# Designing a minibinder against a bacterial adenine-specific DNA methyltransferase

A tryptophan marked one end of this site, set in a helix beside a patch of leucine and phenylalanine side chains. Nearby lay a strand with backbone groups available for pairing. The target was a bacterial site-specific DNA-methyltransferase (adenine-specific), and the binder was a 65-residue miniprotein.

Target sequence: MPGQTKLTTNLIALVQQNRTYKGQPARAAVVVPNGMLFGDGVCARVKEELLKDFNLHTIVRLPNGVFAPYTGIPTNILFFDRAGPTKGVWYYEHPLPEGRKNYTKTQPIQFEEFKSCLDWWNRREENDRAWKVAAEELLANNCNLDRKNPRGKVDFEHLPPEQLADDILKKELRIAEIMAEIKTMLAQKA

Starting binder: ERRYVVSSATLSFSELEDAVSDPNFRDKPFDLFARLYLAMIKEDEARGGKISDDDRFRVAMIIPS

Modelled complex:
Amino acid sequence: MPGQTKLTTNLIALVQQNRTYKGQPARAAVVVPNGMLFGDGVCARVKEELLKDFNLHTIVRLPNGVFAPYTGIPTNILFFDRAGPTKGVWYYEHPLPEGRKNYTKTQPIQFEEFKSCLDWWNRREENDRAWKVAAEELLANNCNLDRKNPRGKVDFEHLPPEQLADDILKKELRIAEIMAEIKTMLAQKA
Amino acid sequence: ERRYVVSSATLSFSELEDAVSDPNFRDKPFDLFARLYLAMIKEDEARGGKISDDDRFRVAMIIPS
Repeated sequence: MPGQTKLTTNLIALVQQNRTYKGQPARAAVVVPNGMLFGDGVCARVKEELLKDFNLHTIVRLPNGVFAPYTGIPTNILFFDRAGPTKGVWYYEHPLPEGRKNYTKTQPIQFEEFKSCLDWWNRREENDRAWKVAAEELLANNCNLDRKNPRGKVDFEHLPPEQLADDILKKELRIAEIMAEIKTMLAQKA
Repeated sequence: ERRYVVSSATLSFSELEDAVSDPNFRDKPFDLFARLYLAMIKEDEARGGKISDDDRFRVAMIIPS
């Protein structure tokens, strides 16, 4: 078994292995933690290489616990091949089942839950779970691959208490602004 | 320092099919990943993508230990 190493070292090794097989068609699917998607420095340089030298055509975003018990954190599957450079990256966000916060060893994901992803894979259309981002946009943003679903819902029930309080305060301030406008209009018309 | 485990293989299409079909394939999260990837490759083939004996499929996991 290979020894344990740092995230960036492992990613670099995988990318270099794809280069050394230049005479053969190669397609890759790599599971990585979320930190690789937003990582800076060396990690950003490796992601730039993926975008410029390979076709990173799909990222499937997975919720917490899909790979329990190995890890409980969110993971992603990066799909790339040698038909680069990348022009656009498709994202597909796999949802948790209704009412669940994660998958676990005792309540694991079932393969049949991937049916929607496979149906989408066949069609390649934007929908509530899938969107496409231009490679130029990613390159301009320091190769940050951690892109949020533009049709995603804000989950107020699961916000940290401080963030929830901030959101509520912002709404109260907006309501106060609207009420002041109404009062002004009523005074002018009355 | 955070440590990471790498599991990786470079397989032909038939090797990937054989691995997924093996009833003794026992690494359950990796099994799901490999099954999904195989299904996606088959969707590509059904849409006119070509798979040859020379094609190689790299599967890897880089996850915290």

Every verdict on binding came from a prediction, and the structures too were computed rather than measured.

The binder's second strand paired with the target backbone from Pro25 to Val31. Its second helix lay across the target's Phe79, Phe111, Phe114, Leu118 and Trp121, while its first strand met the target helix carrying Lys6, Leu7 and Asn10. Each candidate was built from, and compared with, the best design so far, called the working design.

## Met40Phe

Under Met40Phe, the predicted interface became weaker. In the binder's second helix, Met40 had rested against the target's Phe79 and Trp121. Phenylalanine kept both and reached Cys117 and Leu118, but the binder's Leu36 lost its hold on Leu118. The rigid ring may have fitted less comfortably than flexible methionine, despite touching more.

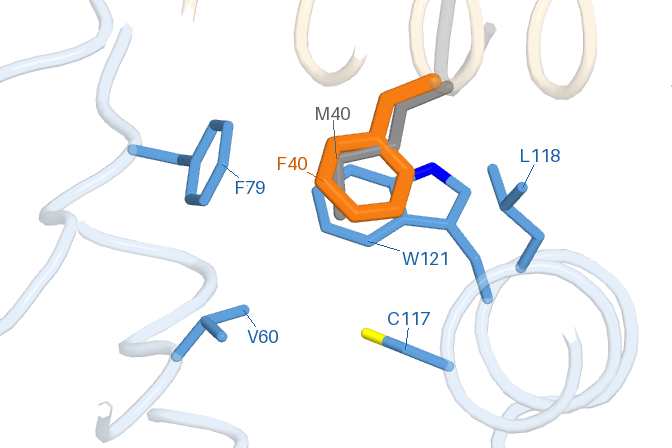
Met40Phe near the target's Phe79, Cys117, Leu118 and Trp121, with the old side chain gray, the new one orange and target residues blue. Dashes in these pictures mark polar contacts in a single prediction; the text follows the consensus of the predictions, so the two can differ.

## Ser7Met

With Ser7Met, predicted binding improved. Ser7, on the binder's first strand, had made no lasting contact, and methionine only grazed the target's Tyr70. Elsewhere, the binder's Met61 gained contact with Tyr70, Asp55 with Pro25, and Arg56 hydrogen-bonded to Tyr21, so the benefit may have been indirect. Ser7Met entered the working design.

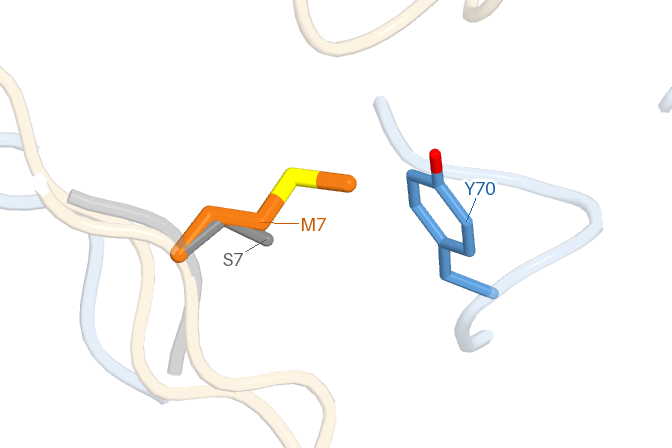
Ser7Met beside the target's Tyr70.

## Gly49Arg

The call for Gly49Arg was that predicted binding stayed flat. This binder loop position had been out of contact. Arginine formed a salt bridge with the target's Asp81 but also lay against its positively charged Arg27, so attraction and repulsion may have cancelled. The edit was not kept.

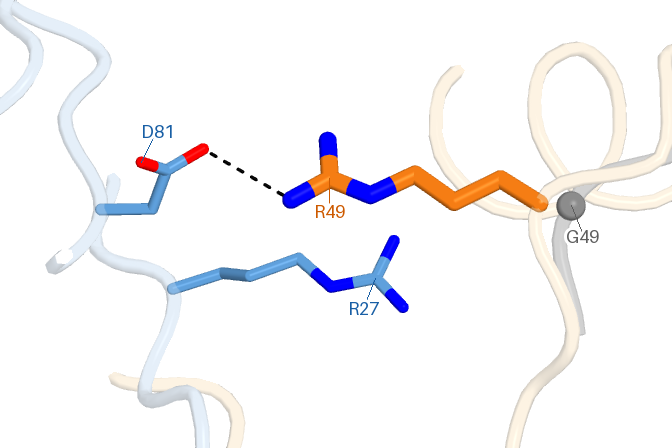
Gly49Arg with the target's Arg27 and Asp81.

## Asp55Met

Under Asp55Met, the modelled interface became neither stronger nor weaker. Both side chains leaned on the target's Pro25 from a binder loop, suggesting that this contact did not need a charge. Aspartate stayed.

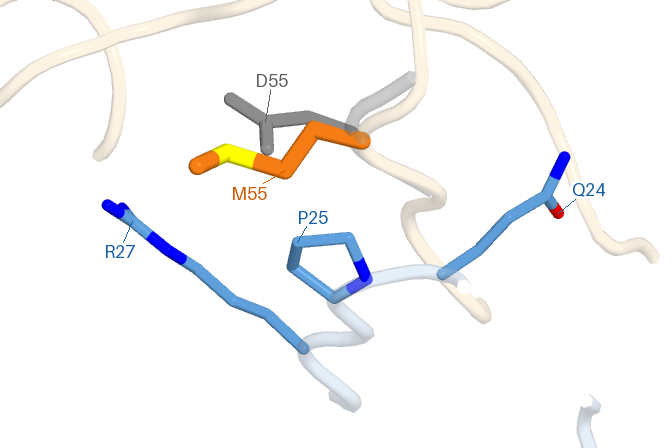
Asp55Met near the target's Gln24, Pro25 and Arg27.

## Arg56Tyr + Ile63Met

With Arg56Tyr + Ile63Met, predicted binding worsened sharply. Both edits lay on the binder's second strand. Tyrosine touched the target's Tyr21, Gln24 and Ala26, but lost arginine's hydrogen bond to Tyr21 and its backbone pairing with Arg27. Methionine kept the target's Phe67 and Thr71 while giving up Val31, Val32 and Tyr70. The strand seemed to have loosened at both ends, though neither edit could be blamed alone.

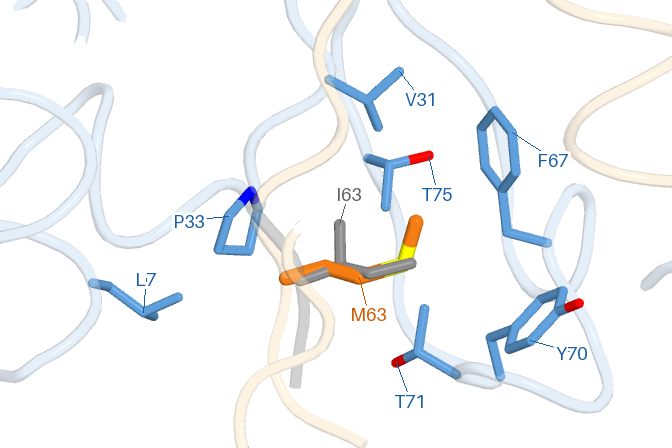
Ile63Met among the target's Val31, Phe67, Tyr70 and Thr71.

## Tyr37Ala

For Tyr37Ala, predicted binding was far down. From the binder's second helix, Tyr37 had covered the target's Ala29 and Phe79, whereas alanine made no stable contact. Removing the ring probably left a gap over this hydrophobic surface.

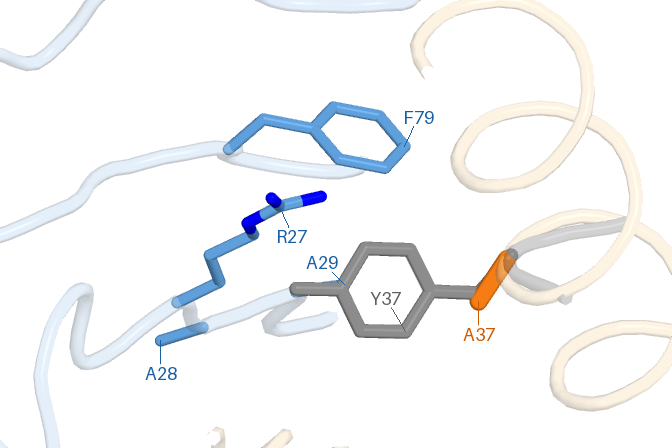
Tyr37Ala facing the target's Ala29 and Phe79.

## Tyr37Gln

Under Tyr37Gln, the computed interface became weaker. Glutamine still reached the target's Ala29, but not Phe79. The loss was smaller than with alanine, which suggested that a longer side chain filled some of the space but that a polar amide could not replace the aromatic ring. Tyrosine stayed.

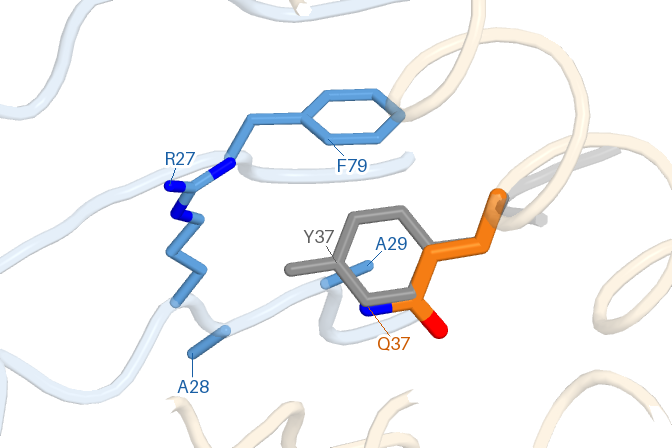
Tyr37Gln facing the target's Ala29 and Phe79.

## Ser8Gln

With Ser8Gln, predicted binding held. Serine, on the binder's first strand, had brushed the target's Leu14, and glutamine brushed both Leu14 and Gln17. Such glancing contacts apparently added little, and the edit was left out.

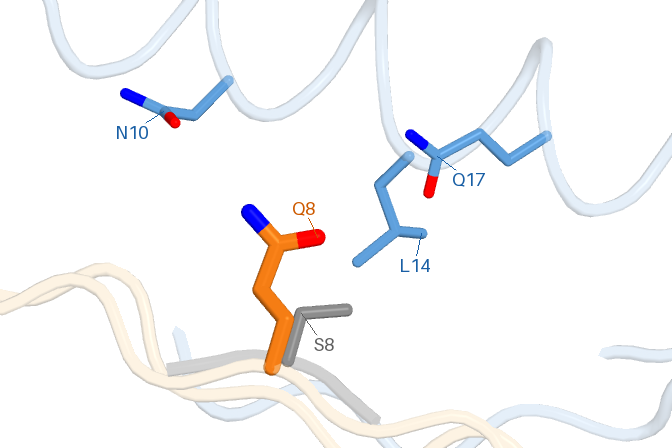
Ser8Gln near the target's Asn10, Leu14 and Gln17.

## Asp27Tyr + Met40Gln

The prediction for Asp27Tyr + Met40Gln was a steep fall in binding. The binder's loop residue Asp27 had hydrogen-bonded to the target's Tyr70, and tyrosine in its place made no lasting contact. Gln40 kept the target's Trp121 but lost Phe79. Either the missing bond or a polar group in a hydrophobic patch could have been costly, and the pair did not separate them.

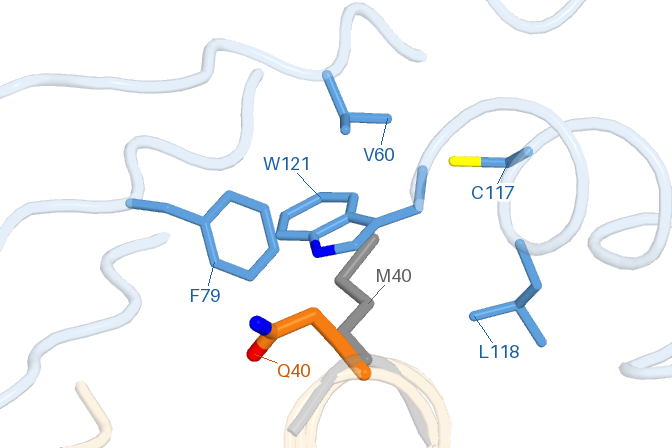
Met40Gln near the target's Phe79, Leu118 and Trp121.

## Arg56His + Arg58Val

Under Arg56His + Arg58Val, the predicted interface was about as strong as before. Histidine lay against the target's Tyr21, Gln24 and Ala26 and paired through its backbone with Pro25 and Arg27. Valine gave up Arg58's hydrogen bonds to the target's Gln17 and Asn18 but retained backbone pairing with Arg27 and Ala29. Along this part of the binder's strand, the backbone seemed to matter more than the side chains. Neither edit was kept.

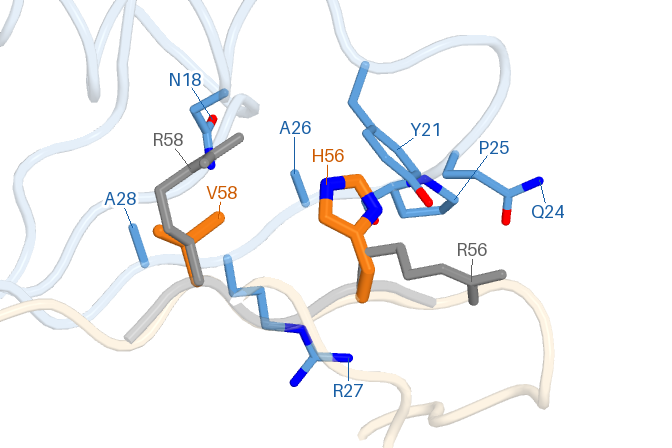
Arg56His + Arg58Val alongside the target's Asn18, Tyr21, Pro25, Arg27 and Ala28.

## Arg35Ala + Glu43Gln

With Arg35Ala + Glu43Gln, computed binding held steady. In the binder's second helix, alanine still touched the target's Phe111, so arginine's length appeared unnecessary. Glu43 had only skimmed the target's Trp121 and Asn122, while glutamine lay against Leu118 and hydrogen-bonded to its backbone. The pair brought no net gain and was dropped.

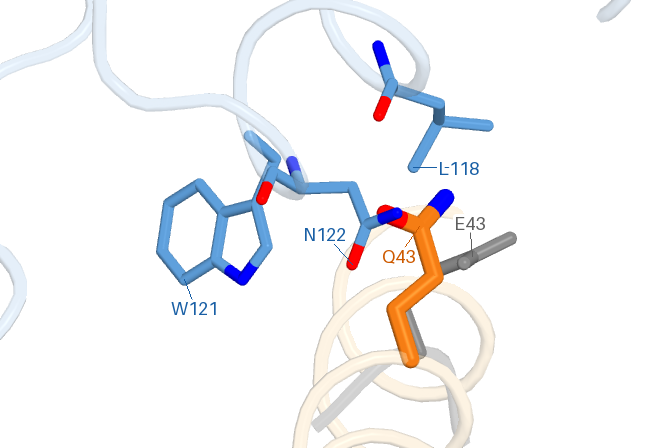
Glu43Gln near the target's Leu118, Trp121 and Asn122.

## Glu43Arg + Asp55Gly

For Glu43Arg + Asp55Gly, predicted binding was down. Arginine reached the target's Leu118 and Asn122, hydrogen-bonding to the Leu118 backbone. Glycine lost contact with the target's Pro25, and the neighbouring binder residue Arg56 lost its bond to Tyr21. Glycine may have made the loop leading into the paired strand too flexible, although this candidate alone could not show that.

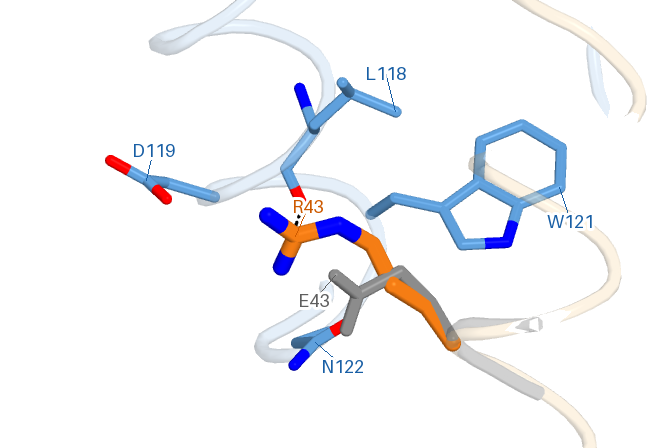
Glu43Arg near the target's Leu118, Asp119, Trp121 and Asn122.

## Phe33Glu

Under Phe33Glu, the modelled interface was essentially unchanged in strength. From the binder's second helix, Phe33 had contacted the target's Ala29, Val31, Phe67 and Ile77, and glutamate kept only Val31. The binder's Leu32 picked up Phe67, and Tyr37 bonded to the target's Ala28 backbone. Even so, the contacts did not fully explain why a charge was tolerated on so hydrophobic a surface. Phenylalanine stayed.

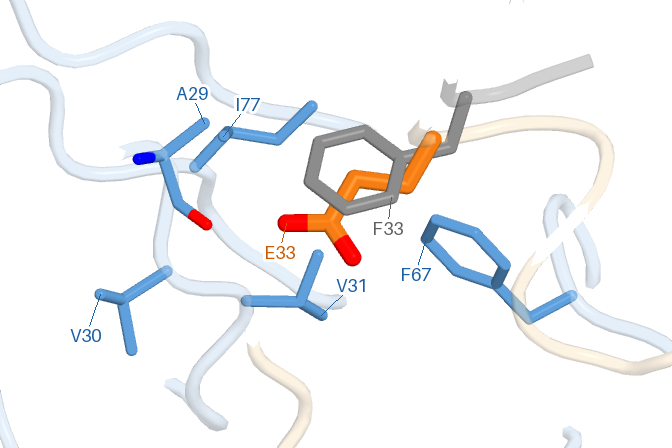
Phe33Glu among the target's Ala29, Val31, Phe67 and Ile77.

## Phe33His + Arg58Asn

With Phe33His + Arg58Asn, predicted binding held its level. Histidine preserved phenylalanine's contacts and added a hydrogen bond to the target's Ala29 backbone. Asparagine kept the strand pairing and the bond to the target's Asn18 but let go of Leu14 and Gln17, and the binder's Thr10 bonded to Gln17 instead. Both replacements could plausibly do much of the old work, but neither was adopted from this candidate.

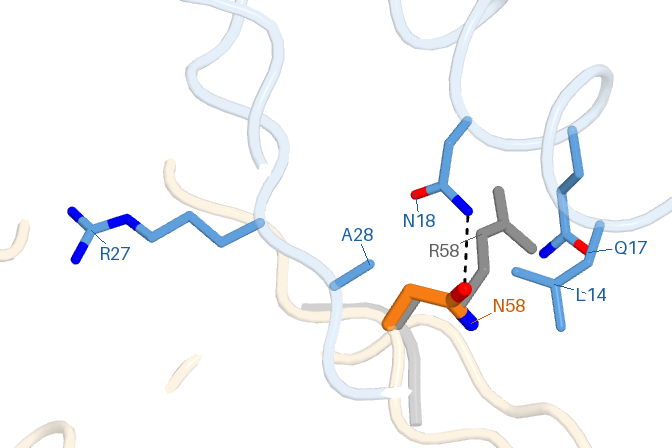
Arg58Asn near the target's Leu14, Gln17, Asn18 and Ala28.

## Glu43Arg

For Glu43Arg alone, predicted binding was flat. Where glutamate had made only faint contact, arginine formed a salt bridge with the target's Asp119 and hydrogen bonds to Asn122 and the Leu118 backbone. Polar contacts at an interface rim compete with water, which may explain the lack of gain. The edit was not kept, but it pointed to Asp55Gly, alone or in combination, as the source of the earlier pair's loss.

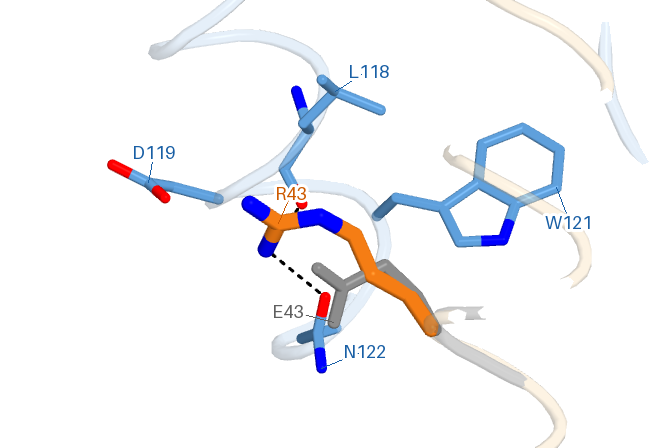
Glu43Arg with the target's Leu118, Asp119 and Asn122.

## Arg26Phe + Arg58Asn

Under Arg26Phe + Arg58Asn, the predicted interface became stronger. Binder loop position 26 had no stable target contact before or after. Asn58 again kept the backbone pairing and the bond to the target's Asn18, with the binder's Thr10 taking over Gln17. Much the same arrangement had brought no gain alongside Phe33His, so the contacts did not explain the improvement, and neither edit had been tested alone. Both joined Ser7Met in the working design.

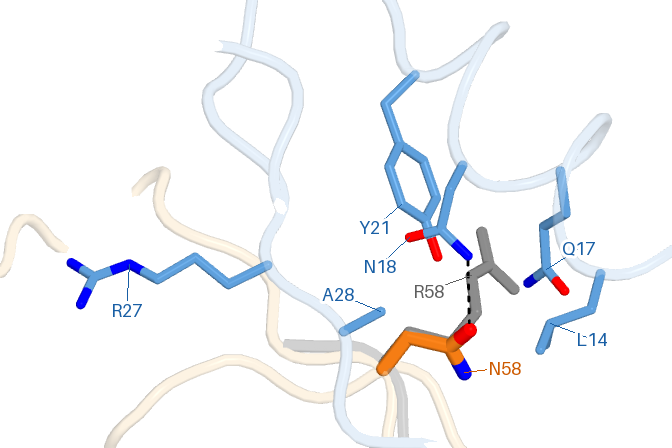
Arg58Asn near the target's Gln17, Asn18, Tyr21 and Ala28.

## Thr10Pro + Met40Leu

With Thr10Pro + Met40Leu, predicted binding worsened. Proline still touched the target's Tyr21 and Gln17 but lost threonine's hydrogen bond to Gln17, and its constrained backbone may have distorted the binder's first strand. Leucine kept the target's Phe79 and Trp121 and added Leu118, but the backbone hydrogen bond from position 40 to Trp121 disappeared. Either edit could have been responsible.

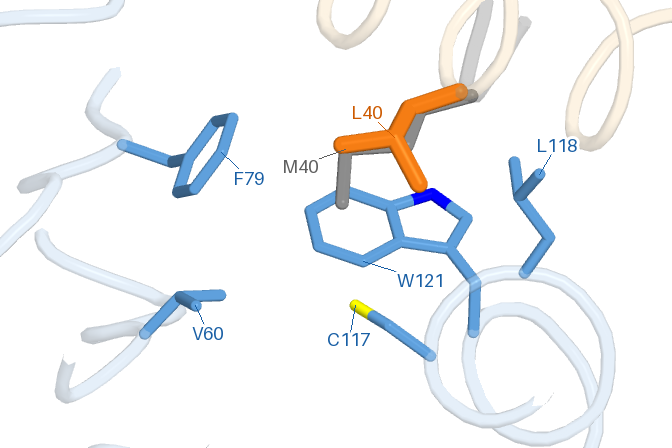
Met40Leu near the target's Phe79, Leu118 and Trp121.

## Ala9Arg

The call for Ala9Arg was no real change in predicted binding. Neither side chain engaged the target from this position on the binder's first strand, and alanine stayed.

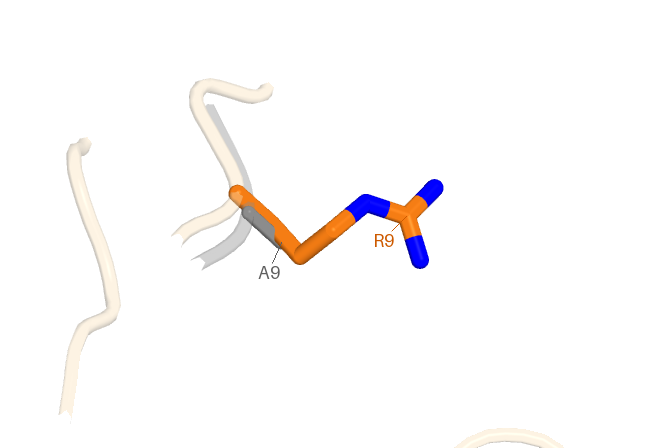
Ala9Arg, with no target residue close enough to be drawn.

## The final design

The best design carried Ser7Met + Arg26Phe + Arg58Asn. It was predicted to bind better than the start, with a confidently modelled interface.

Final binder: ERRYVVMSATLSFSELEDAVSDPNFFDKPFDLFARLYLAMIKEDEARGGKISDDDRFNVAMIIPS

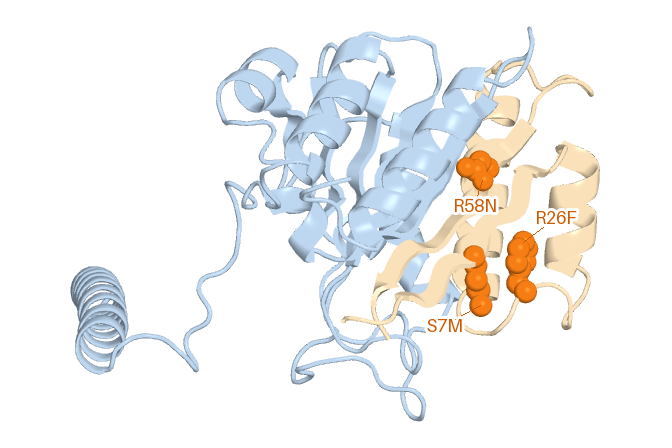
The whole final complex, with the target pale blue, the binder pale orange and the side chains that differ from the start as orange spheres.

## What this target wanted

The predictions favored a binder strand paired with the target backbone from Pro25 to Val31. Side chains at binder positions 56 and 58 could vary while that pairing survived, and a short polar residue at 58 sufficed to reach the target's Asn18. Further along, the hydrophobic Ile62 sat against the target's Leu7 and Leu11, and Ile63 against Val31 and Phe67, although only Ile63 was edited, and only in a pair.

On the binder's helix, the predictions favored an aromatic Tyr37 and a flexible, hydrophobic Met40 over the target's Phe79, with Met40 also meeting Trp121. Every candidate that replaced either fared worse, though two of the Met40 replacements came with a second edit. Leu32 and Leu36 covered the target's Phe111, Phe114 and Leu118 but went untested, while position 33 was surprisingly tolerant. Away from the core, the predictions favored Met7, and Phe26 together with Asn58.

The changes to avoid were a small or polar residue at binder position 37, phenylalanine at 40 and, less certainly, glycine at 55, proline at 10 or anything that loosened the strand pairing. Extra salt bridges at the rim, from positions 43 and 49, brought no predicted benefit.